Our target was a putative pterin-4-alpha-carbinolamine dehydratase from Flavobacteriaceae, with this sequence: MTKLDHAQIENLLQELDGWTYANGSIQKSFIFKDFKEAFSIMTRIAFEAEQQNHHPNWENVYNQLTIKLNTHDVGGITQNDFDLATAIEDITSKG

We began with this nanobody, numbered sequentially along its chain: QVQLVESGGGLVQPGGSLRLSCAASGSDFSLHIYGWYRQAPGKQRELVAHITVGGKTNYADSVKGRFTISRDNAKNTVYLQMNSLKPEDTAVYYCNEIENFYVVGGKLVPPPGGSWGQGTQVTVSS

Folding the sequences together gives this model.
């Protein structure tokens, strides 16, 4: 599992709408209709994270979800973070 | 965190144009989403436009078709081209990174507490 450099992260972020880099993580905030929708989406993300064996650092307050991804073992961002971010986008865009 | 300095404001007649610049310091400019905000006296600061890492743009309805946000990663600069200016565009304009959107009353609000620069004043008056 290989830590990505700045140029690699930049190129991959260009393919993800609304994701940004901050403090060693890639992150995005989501706003849902209500708590039930946020929790339902989080549950779907949880199943995907377990399938990929890669898990988010996230916070939920009512209908707001902030997801931060990094790979602790390498102290940075890897392709695993982007693979999960892509799956999260698929889950959230299909409602 | 990137340090951001706004410039390019001024006094202009209705129908005029201005180009605002937001100069950034720091090594991570190309990895962030940036927005232009404005605040008229007695009003809340509002997001006017934003641009993603991939260069996709979004605009408030009140400025769509008149304002264009762009970025130049080589110069660490975000721009706001403002055309067809109206008196209601009069405000202090600020740029900022968009890391987290906090919704209050249906509007995107940046974190409180002083990540903002001094801004640049735009005054549209005949």
């Amino acid at each position: 599992m290989t830590k990505l450099d700045h140029a690699q992260i930049e190129n991959l972020l260009q393919e993800l709408d609304g994701w940004t880099y901050a403090n060693g993580s890639i992150q995005k905030s989501f706003i849902f209709k209500d708590f039930k929708e946020a929790f339902s989406i989080m549950t779907r993300i949880a199943f995907e994270a377990e399938q990929q064996n890669h898990h988010p650092n996230w916070e939920n307050v009512y209908n707001q979800l902030t997801i931060k991804l990094n790979t602790h073992d390498v102290g940075g961002i890897t392709q695993n973070d982007f693979d999960l971010a892509t799956a999260i986008e698929d889950i959230t865009s299909k409602g | 965190q990137v340090q951001l300095v706004e410039s390019g404001g001024g006094l202009v007649q209705p129908g005029g144009s201005l180009r605002l610049s937001c100069a950034a310091s720091g090594s991570d400019f190309s990895l962030h989403i940036y927005g232009w905000y404005r605040q008229a006296p007695g009003k809340q600061r509002e997001l006017v436009a934003h641009i993603t890492v991939g260069g996709k743009t979004n605009y408030a309805d009140s400025v769509k078709g008149r304002f264009t946000i762009s970025r130049d990663n080589a110069k660490n600069t975000v721009y706001l081209q403002m055309n067809s200016l109206k008196p209601e565009d009069t405000a202090v304009y600020y740029c900022n990174e968009i890391e987290n959107f906090y919704v209050v009353g249906g509007k995107l609000v940046p974190p409180p507490g002083g990540s903002w620069g001094q801004g640049t004043q735009v005054t549209v008056s005949s």

The site covered a target helix (H6, I9, E10, L13, Q14), a loop (D17 to W19) and strands (T20 to A22, Q27 to I31). The nanobody's CDR1 and CDR2 met the helix, loop and first strand, while CDR3 reached the second. Nothing you will hear was measured; every structure and effect was predicted. Each candidate was compared with the parent sequence, the best design up to that point.

We start with I33V+F101W. In CDR1, I33 lay against the target's G18 and T20; in CDR3, F101 grazed its S29. It seemed from the prediction that these swaps left affinity much lower. The candidate had no reliable placement on the target, so lost packing at 33 and excess bulk at 101 were only guesses.

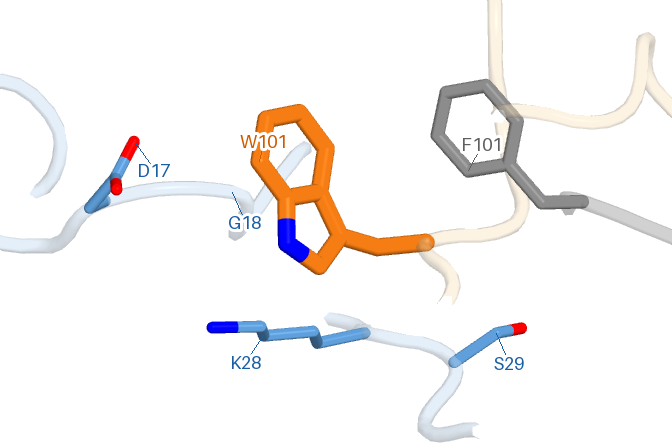
F101W laid onto the parent's pose near target D17, G18, K28 and S29, with the old side chain gray, the new one orange and the target blue. These views use one predicted model apiece and draw its polar contacts as dashes; the discussion ignores those that don't recur across predictions.

Next came L31T+H32Y+V103K. L31 nestled among the target's H6, I9, E10 and Y21, with backbone hydrogen bonds to T20 and Y21. H32 also bonded to that Y21 backbone, and V103 touched target I31. The computed call was that binding was sharply down. No dependable pose emerged. Threonine and lysine may have brought polarity where hydrophobic contact was needed.

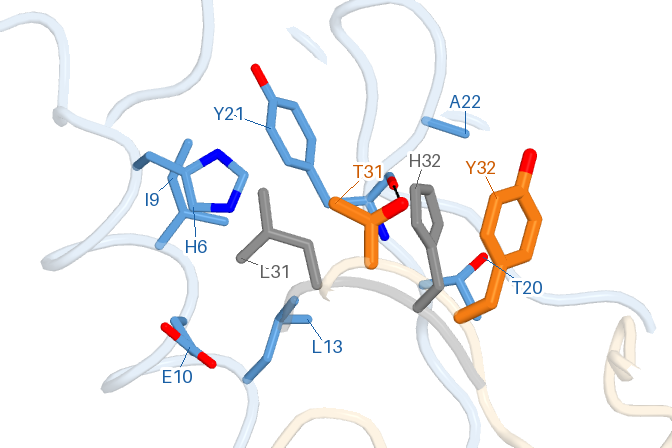
L31T+H32Y beside target H6, I9, E10, T20 and Y21.

S30N+L31I+V103I revisited L31 and V103 and replaced a serine that hydrogen-bonded to target H6 and E10. The modelled interface was far worse than the parent's, and the binder's position was uncertain. Isoleucine is as hydrophobic as leucine but branches nearer the backbone, so shape might have mattered at 31.

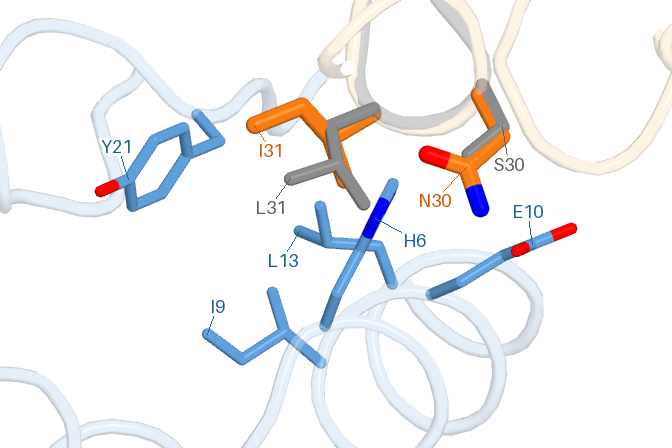
L31I+S30N laid onto the parent's pose near target H6, I9, E10 and Y21.

In D28E+E99D+F101W+Y102R, the outgoing D28 brushed target H6 and Y21, and F101 brushed S29. E99's backbone bonded to target Q27, and Y102 rested on target Q64. With these swaps in the sequence, expected affinity was lower. Without a credible pose, we could not trace the loss to any one of them.

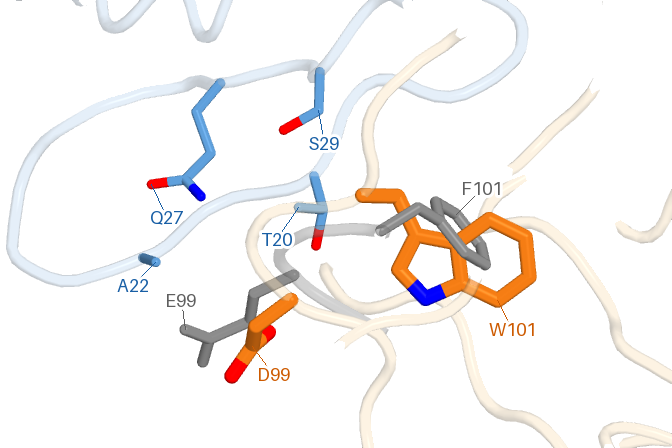
F101W+E99D laid onto the parent's pose near target T20, A22, Q27 and S29.

D28E+S30N+I33Y+G54Y combined three CDR1 positions we have met with a CDR2 glycine that just reached target Q14. Once these swaps were made, the binder was predicted to grip far more loosely. It found no convincing pose; perhaps two new tyrosines were too much to fit against the helix and loop.

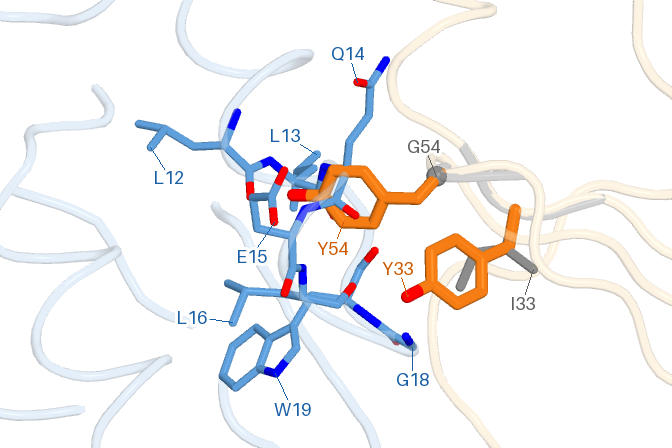
I33Y+G54Y laid onto the parent's pose near target L13, Q14, G18 and W19.

D28Y+L31T+H32F+G54R altered the three binder residues touching target Y21, along with the glycine beside Q14. It appeared that predicted affinity was left much lower. The placement was unreliable, but phenylalanine certainly could not supply histidine's side-chain hydrogen bond, and threonine offered less surface for packing than leucine.

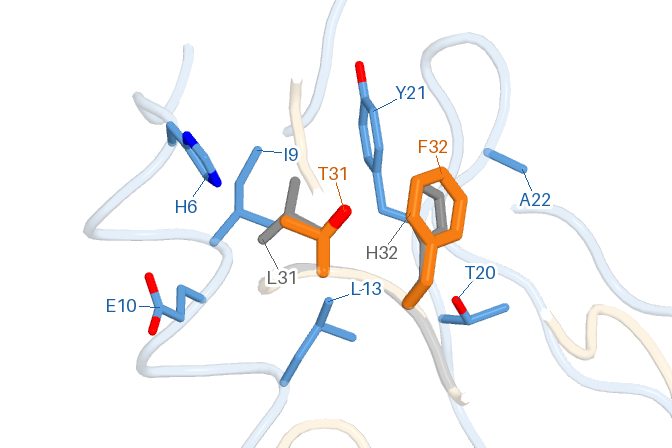
L31T+H32F beside target H6, I9, E10, T20 and Y21.

S27R+L31V paired a CDR1 serine that skimmed target H6 with the leucine between helix and strand. The model's call was that binding was steeply down, with no trustworthy pose. Because S27 touched so little, the shorter valine was the likelier cause, although the arginine could not be excluded.

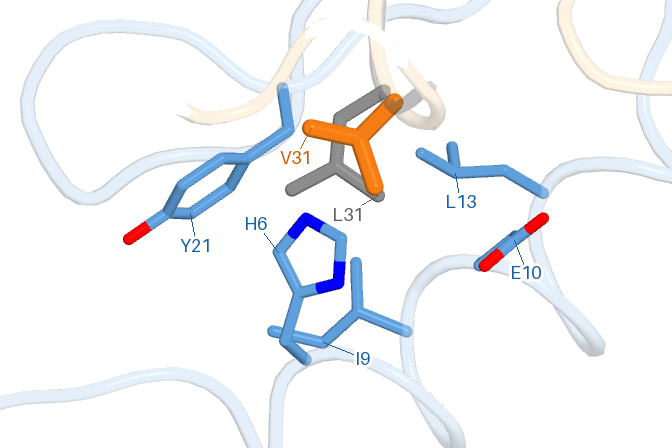
L31V among target H6, I9, E10, L13 and Y21.

K56L+F101L+Y102F changed a CDR2 lysine lying against target D17, plus the aromatics near target S29 and Q64. The predicted interface was much poorer than the parent's. The pose was unresolved, though losing a positive charge beside an aspartate was a plausible cost.

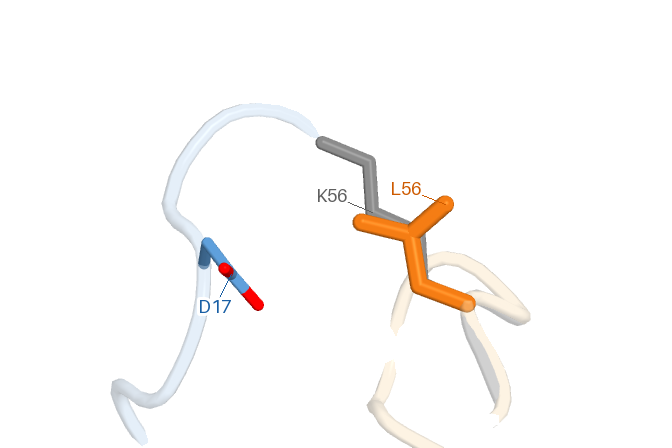
K56L laid onto the parent's pose beside target D17.

S30A+G54Q+Y102F replaced the serine bonded to target H6 and E10, the glycine near Q14 and the tyrosine on Q64. With them in place, computed affinity was far lower, and no firm pose appeared. Glycine allows tight turns and close approaches, either of which glutamine might have hindered.

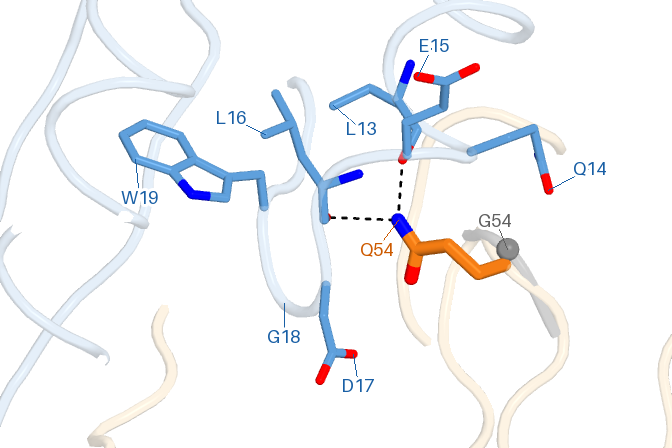
G54Q near target L13, Q14, D17 and W19.

S27R+G54V+F101N involved only light contacts, with target H6, Q14 and S29 respectively. Once these swaps were made, the expected grip was much looser. The binder could not be placed with confidence, and the slight contacts it gave up did not explain such a drop.

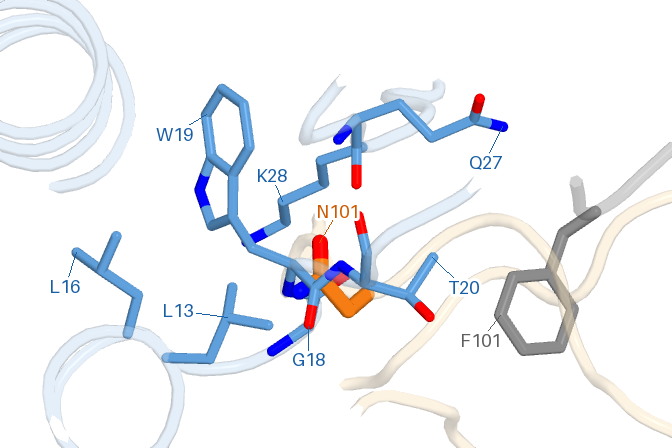
F101N laid onto the parent's pose near target G18, W19, T20 and K28.

S30G+G54V+N100F+F101L returned to the residues by target H6, E10, Q14 and S29, now including N100, which hydrogen-bonded to that S29. It seemed that modelled affinity was left far lower. No pose was dependable. Phenylalanine could not make asparagine's side-chain bond, which may have contributed.

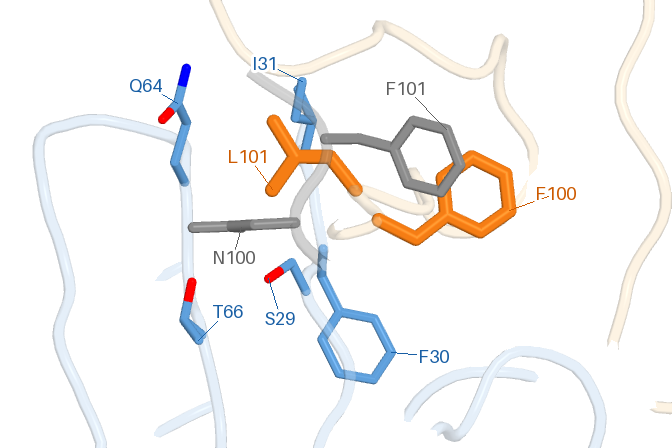
N100F+F101L laid onto the parent's pose near target S29, F30, I31 and Q64.

Then came S30D+I98V+F101S. S30 bonded to target H6 and E10, while I98, in CDR3, grazed target T20 and F101 grazed S29. The predicted call was that binding was up, and this became the parent sequence. D30 kept the bond to H6 but sat near E10's like charge; V98 still only grazed T20. S101 bonded to the target's G18 backbone, and both S101 and V103 paired backbone to backbone with S29. Y102 gained packing on S29 and a bond to Q64. A small residue at 101 probably let CDR3 settle along the target strand, though no candidate tested that swap alone.

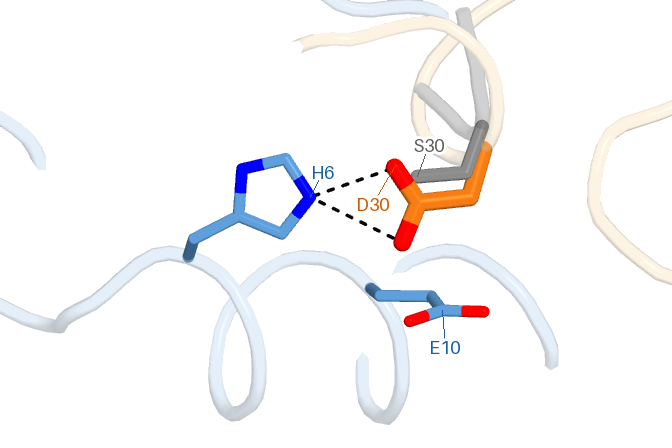
S30D beside target H6 and E10.

On that parent we saw D30G+V98W+Y102L+V103M. D30 lay against target H6 and E10, V98 skimmed T20, and Y102 touched S29, I31 and Q64. V103 rested on target K28 and F30, with backbone bonds to S29 and I31. The computed interface was better than the parent's, so all four swaps were carried forward. G30 only brushed E10, and W98 only brushed T20. L102 left Q64 and packed on target S29, F30 and I31, while M103 preserved valine's contacts. Relief of charge repulsion and hydrophobic packing along the strand were both possible reasons.

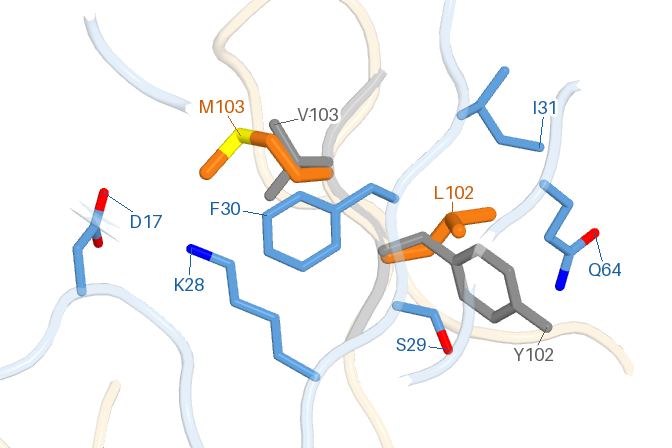
V103M+Y102L near target K28, S29, F30, I31 and Q64.

S27L+L31I+G54R altered the light touches on target H6 and Q14, and the leucine now contacting H6, I9, E10, L13, T20 and Y21. With these swaps in the sequence, predicted affinity was much lower. L27 made no steady contact, and R54 packed on Q14. The new isoleucine lost target H6 and both backbone bonds, to T20 and Y21. H32 lost its bond too, while E99's backbone gained one to T20. I would infer that branching near the backbone disturbed CDR1's pairing with the strand, which fits the threonine and valine candidates as well.

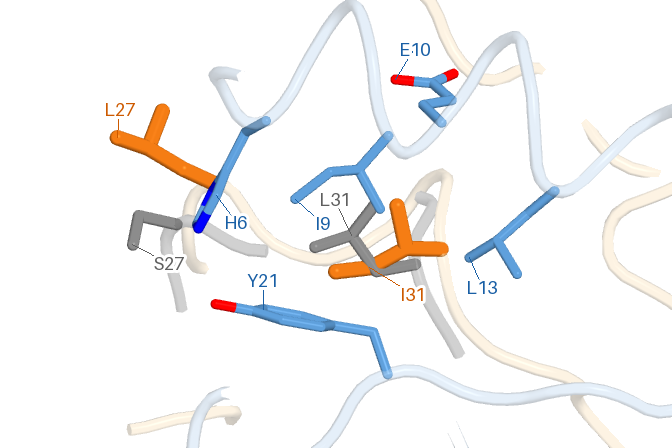
L31I+S27L near target H6, I9, E10, L13 and Y21.

G30S+M103V restored two starting residues. G30 had skimmed target E10, and M103 had lain along target K28 to I31. Once these swaps were made, the binder was expected to grip about as tightly as the parent, which we kept. S30 bonded to E10, V103 matched methionine's contacts, and D28 gained packing on target Y21. Unless the effects cancelled, both positions had some latitude, with an extra hydrogen bond at 30 bringing no evident benefit.

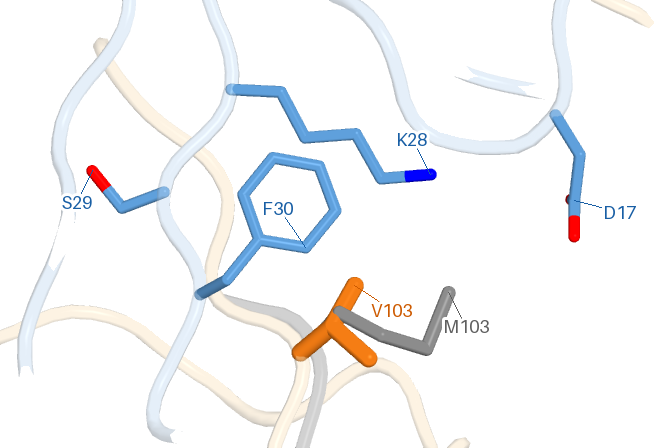
M103V near target D17, K28, S29 and F30.

In V53I+L102I, the outgoing CDR2 valine touched target L13 and Q14, and the leucine touched target S29, F30 and I31. It appeared that these swaps left predicted affinity much higher, giving us a new parent sequence. I53 reached target T20 as well, while I102 kept S29 and I31 but lost F30. D28 gained a bond to target H6, S101 packed on G18, and L108 packed on D17, although H32's bond to Y21 disappeared. The extra carbon at 53 may have filled space between helix and strand, but the two swaps could not be separated.

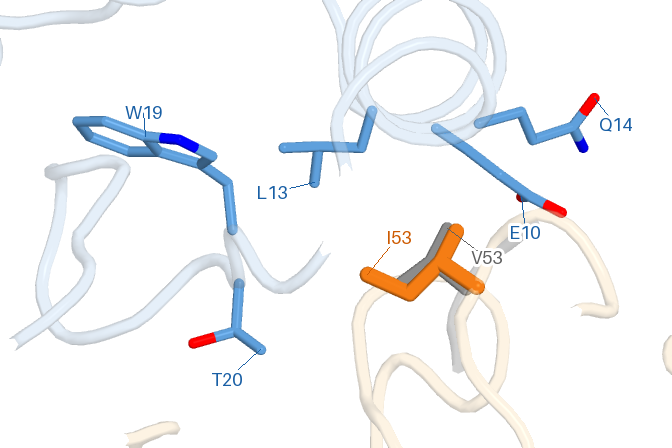
V53I among target E10, L13, Q14, W19 and T20.

I53V+E99R+N100P+L108R shortened that isoleucine and changed three CDR3 residues. E99 and N100 had bonded to target Q27 and S29 respectively, and L108 had covered D17 and G18. The computed call was that binding was far down, and no reliable pose remained. Proline lacks asparagine's hydrogen-bonding groups and constrains the backbone, so it may have upset CDR3's path along the strand.

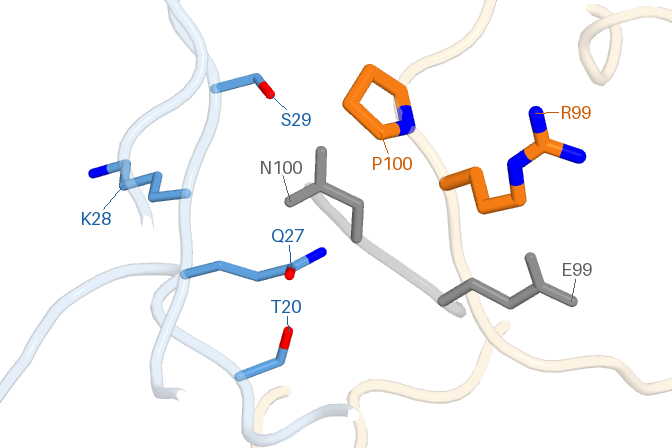
N100P+E99R laid onto the parent's pose near target T20, Q27, K28 and S29.

The best design overall was therefore the candidate made by V53I+L102I, which differed from the start by S30G+V53I+I98W+F101S+Y102I+V103M. It was predicted to bind far better than the start, with a confidently modelled interface.

Its sequence was: QVQLVESGGGLVQPGGSLRLSCAASGSDFGLHIYGWYRQAPGKQRELVAHITIGGKTNYADSVKGRFTISRDNAKNTVYLQMNSLKPEDTAVYYCNEWENSIMVGGKLVPPPGGSWGQGTQVTVSS

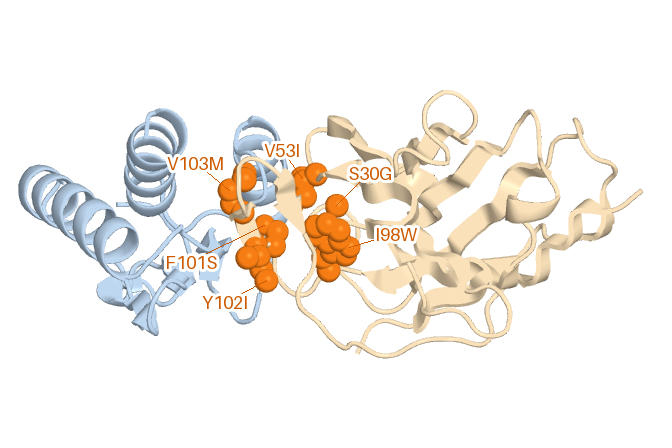
The final complex, with the target pale blue, the binder pale orange and side chains that differ from the start as orange spheres.

So what did this target want? The predictions favored leucine at binder position 31, packed among target H6, I9, E10 and Y21 and paired with the Y21 backbone. They favored isoleucines at 33 and 53, covering the target's G18, T20, L13 and Q14. Around these, K56 formed a salt bridge with target D17, and D28 and framework N73 hydrogen-bonded to target H6 and E10 respectively. Position 30 accepted glycine or serine.

In CDR3, the predictions favored backbone pairing with the target's S29 and I31. That went with polar N100, a small serine at 101, isoleucine at 102 and methionine or valine at 103, while V104 and L108 added hydrophobic contact with target I31 and the D17 loop.

They disfavored threonine, valine or isoleucine at 31, every replacement tried for G54, larger residues than serine at 101, and the swaps tried at 56, 99 and 100. Since swaps always came in groups, take those as warnings rather than verdicts on single residues.